# Reading a Binder Interface on a LytTR-Type Domain

## The surface under the binder

The binder covers a patch of strands and neighbouring loops on its target. Greasy side chains line the middle, lysines sit among them, and polar residues and an arginine lie in the loops. The target is an HTH LytTR-type domain-containing protein from a Flavobacteriales bacterium; the binder is an 84-residue miniprotein.

Both the structures and the binding outcomes described here are computed by a prediction model, not measured.

Target sequence: MPEQANKLEQKPQAMRTDTNGGNKERILIKANYQLVPVNLDEILFIKALSDYVIIKTTTGKYITLSTMKDMVSSLPENVFVRSHRSFIVNLDKVSAVKGSTIEIRDSEMRFSVPIGRAYKKDFKASLNAA

Starting binder: SQEEAELQEEVTARGRRYRVGDLLDVSLPPARQYMIRRYGTSDLSGISRRTARRIVRRLLRRTGIRSRRVENIVLRALLRRARQ

Modelled complex:
């Protein structure tokens, strides 16, 4: 495991790919010692584990060294909302909210993401404004 | 396969649920970092079992997982990935 101090200096960087009439947004993720562009509209949710975040997308996943604070700050705040100390969700992918559980649907796949007690009020406000 | 089923297993430690496949996934960056630092390549094919086990154990220690079964599942999966 890398030491914590060495892990805090990597931040994801937002990148926008504008085409004629396009609105495709990307984020640059350092993964496997490469900068990899990831389409924001493909991100389902983001999960923290150890010193890494796992970015779950429609086509797979990416692992990058980041804090949740840095990750959420690099993403559009009206679309990506922190639901839990360990989760960020893409509001455009939420199919239902049942109690403290967010359902995210991707084609035939279904994912459950928690809402932390400390995050519930702000999460619900963001969901209603979306 | 049996490995696919094992990677879908979950383990709880310190009040948090972990999918074993996620533990594998986050073990790969530090393994690659070791290989780059030691050998100048992100290719995992040369990683020793001892080094791989050390990386996996350090991860599990940080999570509080105290399962030799989980350690062995992740280790075998890491080494299999390294040889692909």
């Amino acid at each position: 495991m890398p030491e914590q101090a060495n892990k805090l200096e990597q931040k994801p960087q937002a990148m926008r790919t504008d085409t004629n009439g396009g609105n495709k947004e990307r984020i640059l993720i350092k993964a496997n010692y490469q900068l990899v562009p990831v389409n924001l509209d493909e991100i389902l949710f983001i999960k923290a584990l150890s010193d890494y975040v796992i970015i779950k997308t429609t086509t797979g996943k990416y692992i990058t060294l980041s804090t949740m604070k840095d990750m959420v700050s690099s993403l559009p705040e009206n679309v990506f909302v922190r639901s839990h100390r360990s989760f960020i969700v893409n509001l455009d992918k939420v199919s239902a909210v049942k109690g403290s559980t967010i359902e995210i649907r991707d084609s035939e796949m279904r994912f459950s993401v928690p809402i932390g007690r400390a995050y519930k009020k702000d999460f619900k406000a963001s969901l209603n404004a979306a | 396969s049996q490995e696919e089923a094992e990677l879908q297993e979950e383990v709880t430690a310190r009040g948090r649920r972990y999918r074993v496949g996620d533990l594998l996934d986050v073990s790969l960056p530090p393994a690659r970092q070791y290989m780059i630092r030691r050998y100048g390549t992100s290719d995992l094919s040369g990683i020793s079992r001892r080094t791989a086990r050390r990386i996996v154990r350090r991860l599990l220690r940080r999570t509080g997982i105290r399962s030799r079964r989980v350690e062995n599942i992740v280790l075998r999966a890491l080494l299999r990935r390294a040889r692909q």

In the target, Leu49, Tyr52, Ile54 and Ile63 form the greasy centre, with Lys47 and Lys61 beside them. The starting binder lays helix 2 across this patch: its Val26 packs on Leu49, Tyr52 and Ile54, its Pro29 and Pro30 pack on Tyr52, and its Asp22 and Asp25 form salt bridges with Lys47 and Lys61 respectively. From strand 2, its Tyr18 packs on Leu49. The starting binder is the first incumbent, the design each step must beat.

## Helices 3 and 4

Step 1. What happens when T63V, in helix 3, is combined with R68S and L78F, both in helix 4?

Result: Predicted binding is improved, and all three replacements are carried forward. Thr63 has no steady target contact; Val63 only grazes the target's Leu49 and Ser50. Neither helix 4 position touches the target before or after. Elsewhere, binder Asp22 gains a salt bridge with Lys61, and Val26 adds packing on the target's Ile63. Valine's less polar side chain may suit the edge of a greasy patch, but the step does not separate the three replacements.

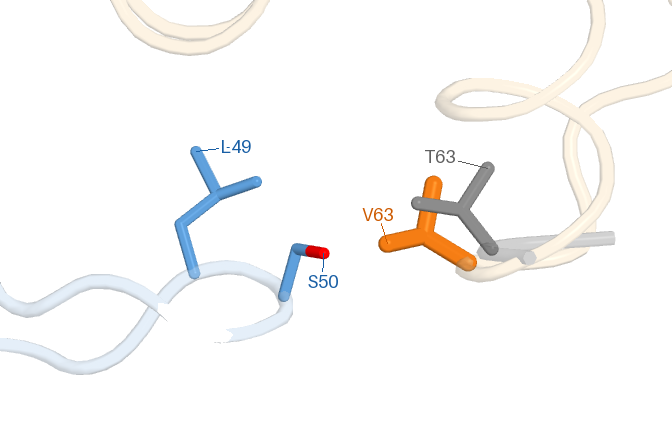
Close-up of T63V, with the old side chain in gray, the new one in orange and target residues Leu49 and Ser50 in blue. These views use one predicted model apiece and draw its polar contacts as dashes; the text counts only contacts that most of the models share.

## Strand 2 and the middle of helix 2

Step 2. How does the incumbent respond to Y18M in strand 2 together with P30S in helix 2?

Result: This is a poorer predicted binder, so the incumbent stays. Met18 still packs on the target's Leu49, as Tyr18 does. Pro30 packs on Tyr52, whereas Ser30 makes a backbone hydrogen bond to it. Serine offers little greasy surface, which may weaken the grip on Tyr52, though Y18M could also contribute.

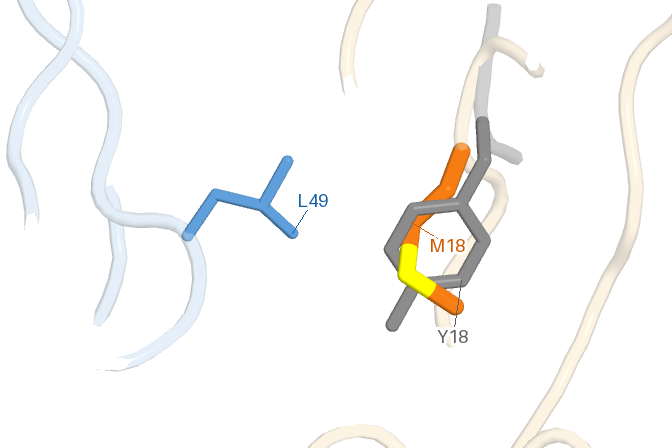
Close-up of Y18M, with target residue Leu49.

Step 3. Tyr18 packs on the target's Leu49, and Arg32, in helix 2, hydrogen-bonds to Asn32 and packs on Tyr33. What do Y18W and R32S do together?

Result: The pair is predicted to destabilize the complex strongly, and the incumbent is kept. The model finds no reliable placement for this variant, so its new contacts cannot be read. Serine is too short and uncharged to stand in for arginine, and tryptophan is bulkier than tyrosine; either change may matter, and nothing here tells them apart.

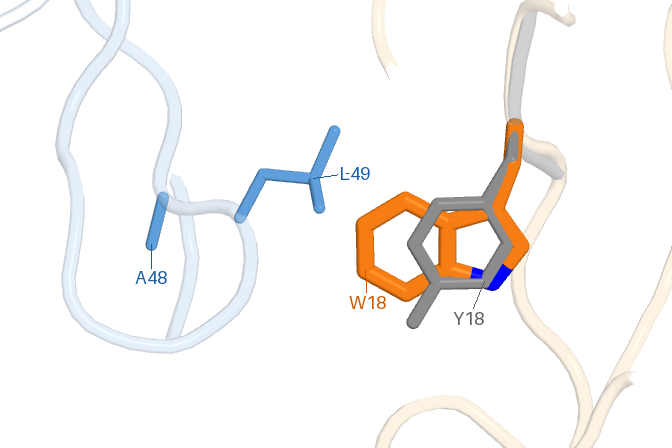
Close-up of Y18W, with the variant laid onto the earlier design's pose and target residues Ala48 and Leu49 drawn.

Step 4. What if Pro30 gives way to isoleucine, P30I, while I47L changes a binder loop?

Result: Predicted binding is improved, and both replacements join the incumbent. Ile30 packs on the target's Tyr52, just as Pro30 does, and position 47 has no steady target contact either way. Arg16 gains packing on the target's Ser86, while Val26 loses its packing on Ile63. Isoleucine keeps a greasy surface against Tyr52, but the contacts alone do not clearly explain the gain.

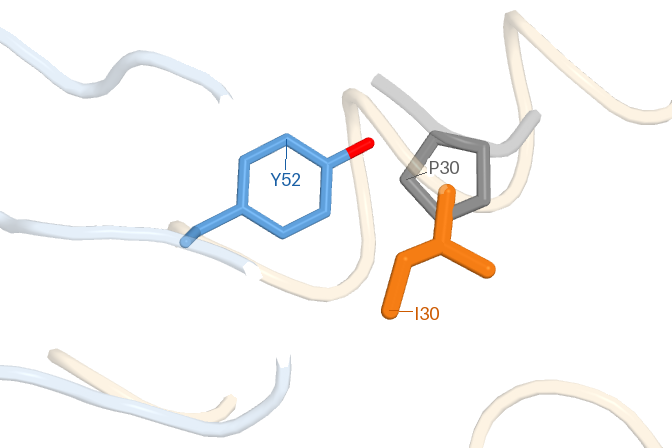
Close-up of P30I, with target residue Tyr52.

Step 5. Next door in helix 2, Pro29 packs on the target's Tyr52. What does P29F do on its own?

Result: It is a better predicted binder and becomes the new incumbent. Phe29 packs on Ala31 and Ile63 as well as Tyr52, probably because its larger aromatic side chain offers more greasy surface. The gain comes despite losses: Arg16 gives up a hydrogen bond to the backbone of Ala48, and Arg32 gives up its bond to Asn32. At the edge, Gly15 gains a backbone hydrogen bond to the target's Arg85, and Arg16 now packs on Arg85 despite their like charges.

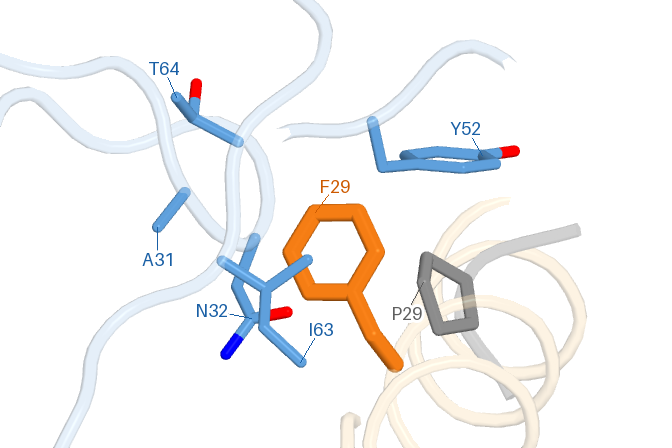
Close-up of P29F, with target residues Ala31, Asn32, Tyr52, Ile63 and Thr64.

## The side facing the lysines

Step 6. Binder Arg19, in strand 2, lies near the target's Lys61, and Asp22, in helix 2, bridges Lys47 and Lys61. What follows from R19S with D22L?

Result: Predicted binding is reduced, and the incumbent holds. Ser19 has no steady contact, so a like-charge pairing with Lys61 disappears. Leu22 packs on Lys47, Leu49 and Ile54, but both salt bridges are gone. The likely lesson is that added greasy contact does not make up for a lost negative charge beside two lysines.

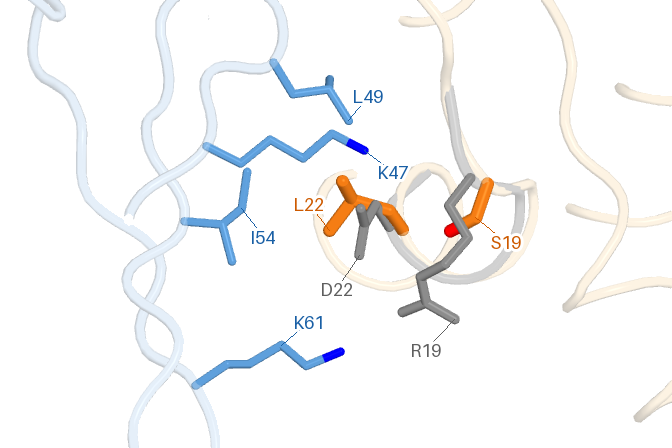
Close-up of D22L and R19S, with target residues Lys47, Leu49, Ile54 and Lys61.

## Helix 2 over Tyr52

Step 7. What becomes of the complex with R16S in strand 2 and V26L and F29S in helix 2?

Result: Predicted binding is much reduced, and the incumbent is unchanged. In the incumbent, Arg16 packs on the target's Arg85, Val26 on Leu49, Tyr52, Ile54 and Ile63, and Phe29 on Ala31, Tyr52 and Ile63. The variant has no dependable modelled placement, so its replacement contacts are unknown. Small, polar serine probably cannot replace phenylalanine's greasy surface, but the share of each change is unresolved.

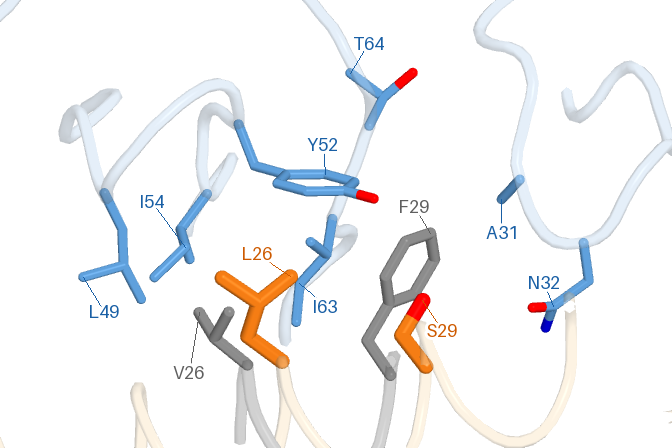
Close-up of V26L and F29S, with target residues Ala31, Asn32, Leu49, Tyr52, Ile54, Ile63 and Thr64.

Step 8. Can F29L and I30N, in helix 2, be combined with R62Y, in helix 3?

Result: The trio makes a far poorer predicted binder and is dropped. Leu29 keeps Tyr52 and Ile63 but loses Ala31. Asn30 hydrogen-bonds to Tyr52 where Ile30 packs on it. Arg62 hydrogen-bonds to the target's Ser50 and bridges Asp51; Tyr62 only packs on Ser50. Loss of arginine's positive charge near Asp51 is one plausible cause among several.

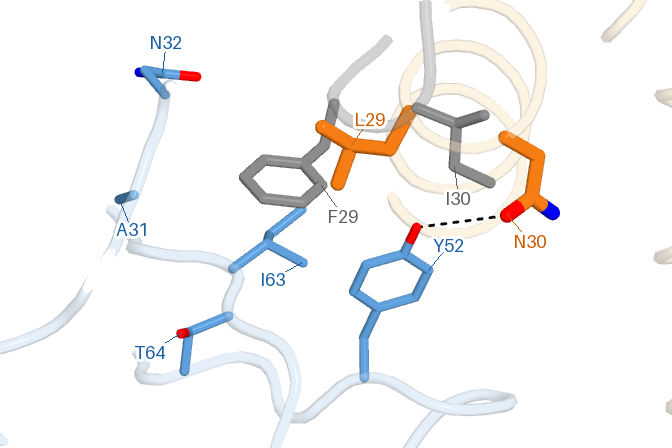
Close-up of F29L and I30N, with target residues Ala31, Asn32, Tyr52, Ile63 and Thr64.

Step 9. And L23I with F29V, both in helix 2, plus R62E in helix 3?

Result: Predicted binding is about unchanged, so the incumbent remains. Ile23 merely brushes Leu49, on which Leu23 packs. Val29 keeps Tyr52 and Ile63 but not Ala31. Glu62 retains the hydrogen bond to Ser50 but loses the salt bridge with Asp51, as expected for two negative charges. New hydrogen bonds, from Gln33 to Tyr52 and from the backbone of Arg14 to Arg85, may offset these losses.

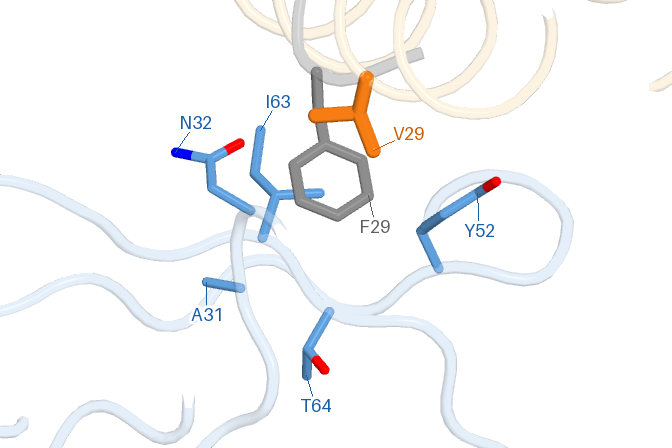
Close-up of F29V, with target residues Ala31, Asn32, Tyr52, Ile63 and Thr64.

Step 10. What if both neighbours become proline, F29P and I30P?

Result: The change is predicted to destabilize the complex strongly, and the incumbent stands. Both prolines still pack on Tyr52, but Phe29's contacts with Ala31 and Ile63 vanish, as do the Gly15 and Arg16 contacts with Arg85. Arg16 and Arg32 regain hydrogen bonds to the Ala48 backbone and to Asn32. Proline's smaller greasy surface probably costs more than these bonds return.

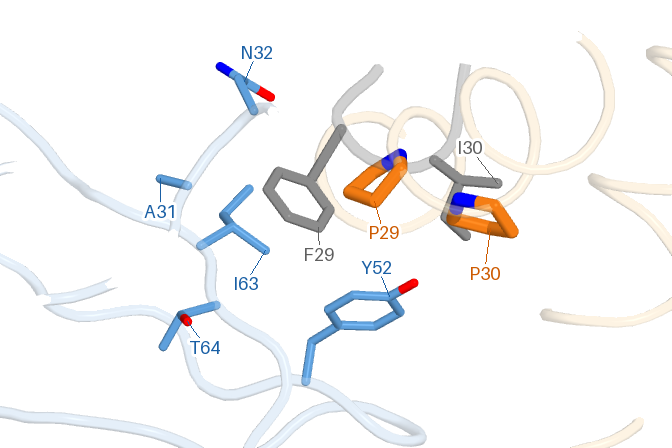
Close-up of F29P and I30P, with target residues Ala31, Asn32, Tyr52, Ile63 and Thr64.

## Outer helices and the rim

Step 11. Do L7E, in helix 1, and N72R and R83H, in helix 4, matter?

Result: Predicted binding is essentially the same, and the incumbent is retained. None of these positions has a steady target contact before or after, which fits the small effect.

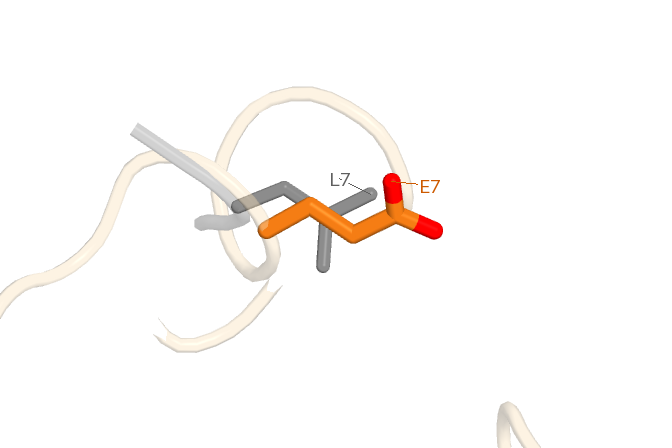
Close-up of L7E, with no target residue close enough to be drawn.

Step 12. How do two tyrosines fare, R16Y in strand 2 and R62Y in helix 3?

Result: This is a much poorer predicted binder, and the incumbent keeps its place. Tyr16 has no steady contact, whereas Arg16 packs on Arg85. Tyr62 packs on Ser50 but lacks Arg62's hydrogen bond to it and salt bridge with Asp51. Tyrosine carries no positive charge to pair with Asp51, a likely part of the cost.

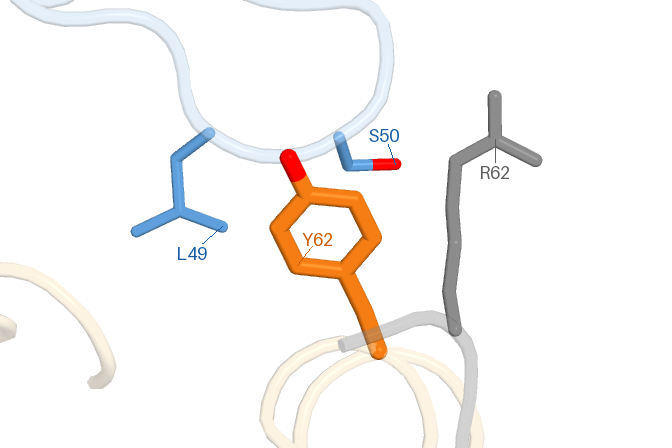
Close-up of R62Y, with the old binder laid onto the new pose and target residues Leu49 and Ser50 drawn.

Step 13. What does M35R do alone in helix 2?

Result: Predicted binding is roughly level with the incumbent, which stays. Neither Met35 nor Arg35 makes a steady target contact, so a neutral result is unsurprising.

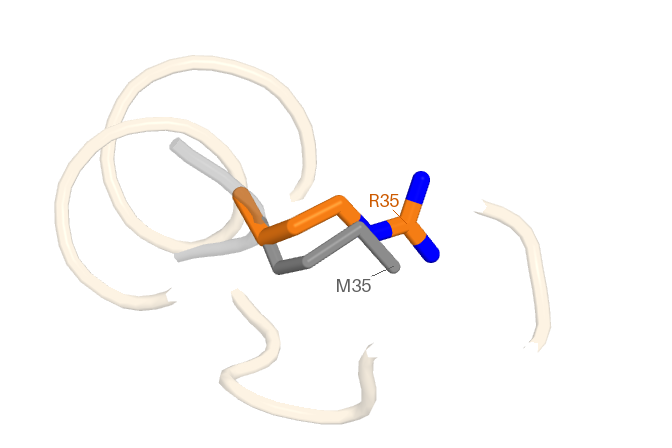
Close-up of M35R, with no target residue close enough to be drawn.

## Strand 2 beside Arg85

Step 14. What happens with G15D, in the loop before strand 2, and R16W at the strand?

Result: Predicted binding is much reduced, and the incumbent is kept. Gly15's backbone hydrogen bond to Arg85 gives way to a slight touch from Asp15, and Trp16 has no steady contact. Asp15's negative charge might be expected to favour Arg85, but no salt bridge appears; the contact losses fit the drop without assigning it to either replacement.

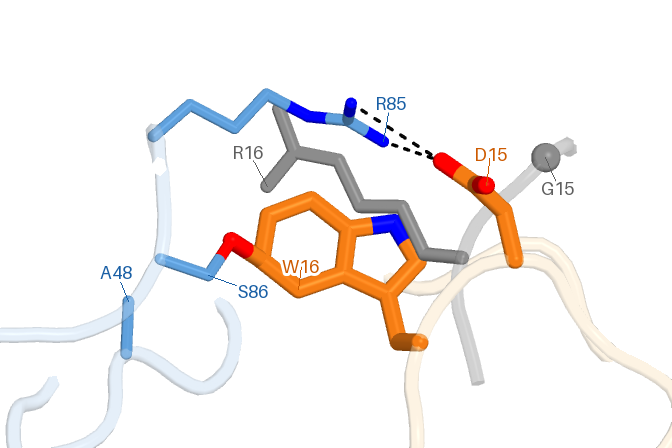
Close-up of R16W and G15D, with target residues Ala48, Arg85 and Ser86.

Step 15. What do R16Q, in strand 2, and L23E and D25E, in helix 2, do together?

Result: They are predicted to destabilize the complex strongly, leaving the incumbent in place. Gln16 loses Arg85. Glu23 still packs on Leu49, as Leu23 does, and Glu25 grazes Ile63 but loses Asp25's packing and salt bridge with Lys61. A charged side chain against greasy Leu49 is probably unfavourable, though the three effects are entangled.

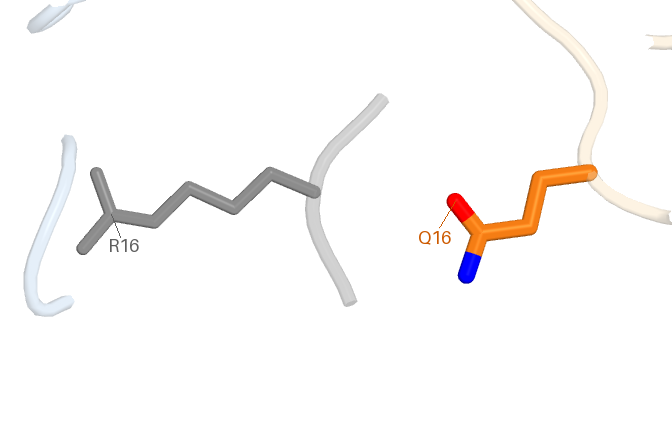
Close-up of R16Q, with the old binder laid onto the new pose and no target residue close enough to be drawn.

Step 16. Finally for this edge, what of R16W with R32L, in helix 2, and L59I, in helix 3?

Result: The combination is a far poorer predicted binder, and the incumbent survives. Trp16 again lacks a steady contact, and Gly15's bond to Arg85 is lost. Position 32 touches Asn32 only lightly either way. Ile59 grazes Leu49 and Ser50, where Leu59 packs on Leu49. Weaker contact at both 16 and 59 may contribute.

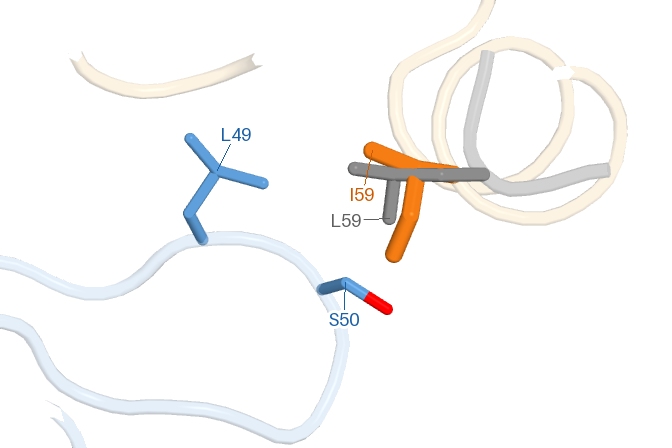
Close-up of L59I, with target residues Leu49 and Ser50.

## What this target wants from a binder

The best design overall is the incumbent from step 5, carrying T63V, R68S, L78F, P30I, I47L and P29F. It is a far better predicted binder than the start.

Final binder: SQEEAELQEEVTARGRRYRVGDLLDVSLFIARQYMIRRYGTSDLSGLSRRTARRIVRRLLRRVGIRSSRVENIVLRAFLRRARQ

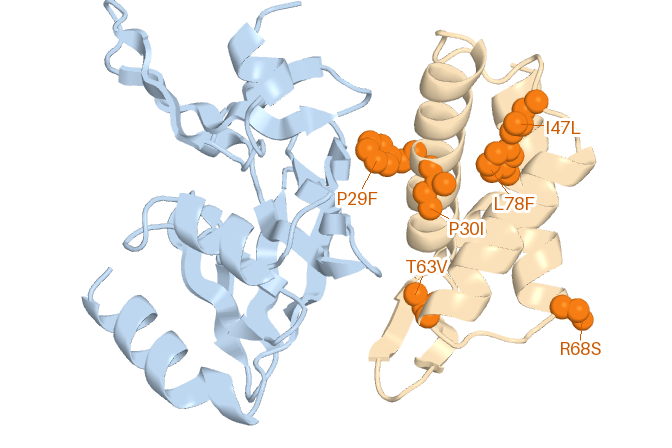
The whole final complex, with the target in pale blue, the binder in pale orange and the side chains that differ from the start as orange spheres.

The predictions favor a greasy face on helix 2. Position 29 has the clearest evidence: phenylalanine improves on proline by itself, and valine is tolerated in a mixed step, while serine, leucine and proline appear only in much weaker combinations. At 30, isoleucine is the favored choice; serine, asparagine and a return to proline all accompany losses. Leucine at 23 suits Leu49, and isoleucine seems tolerable.

Beside Lys47 and Lys61, the predictions favor keeping aspartates at 22 and 25, although neither is tested alone. Arginine at 16 also looks worth keeping: every step that replaces it does much worse, always with other changes present. At 62, arginine can pair with Asp51; tyrosine accompanies large losses, while glutamate appears in a neutral step. Tyrosine at 18 is the safer choice, since both steps that change it do worse, again in company.

What to avoid, then, is trading the greasy surface over Tyr52 for small or polar side chains, or giving up negative charge beside the lysines. Positions without target contact, such as 7, 35, 72 and 83, leave more freedom.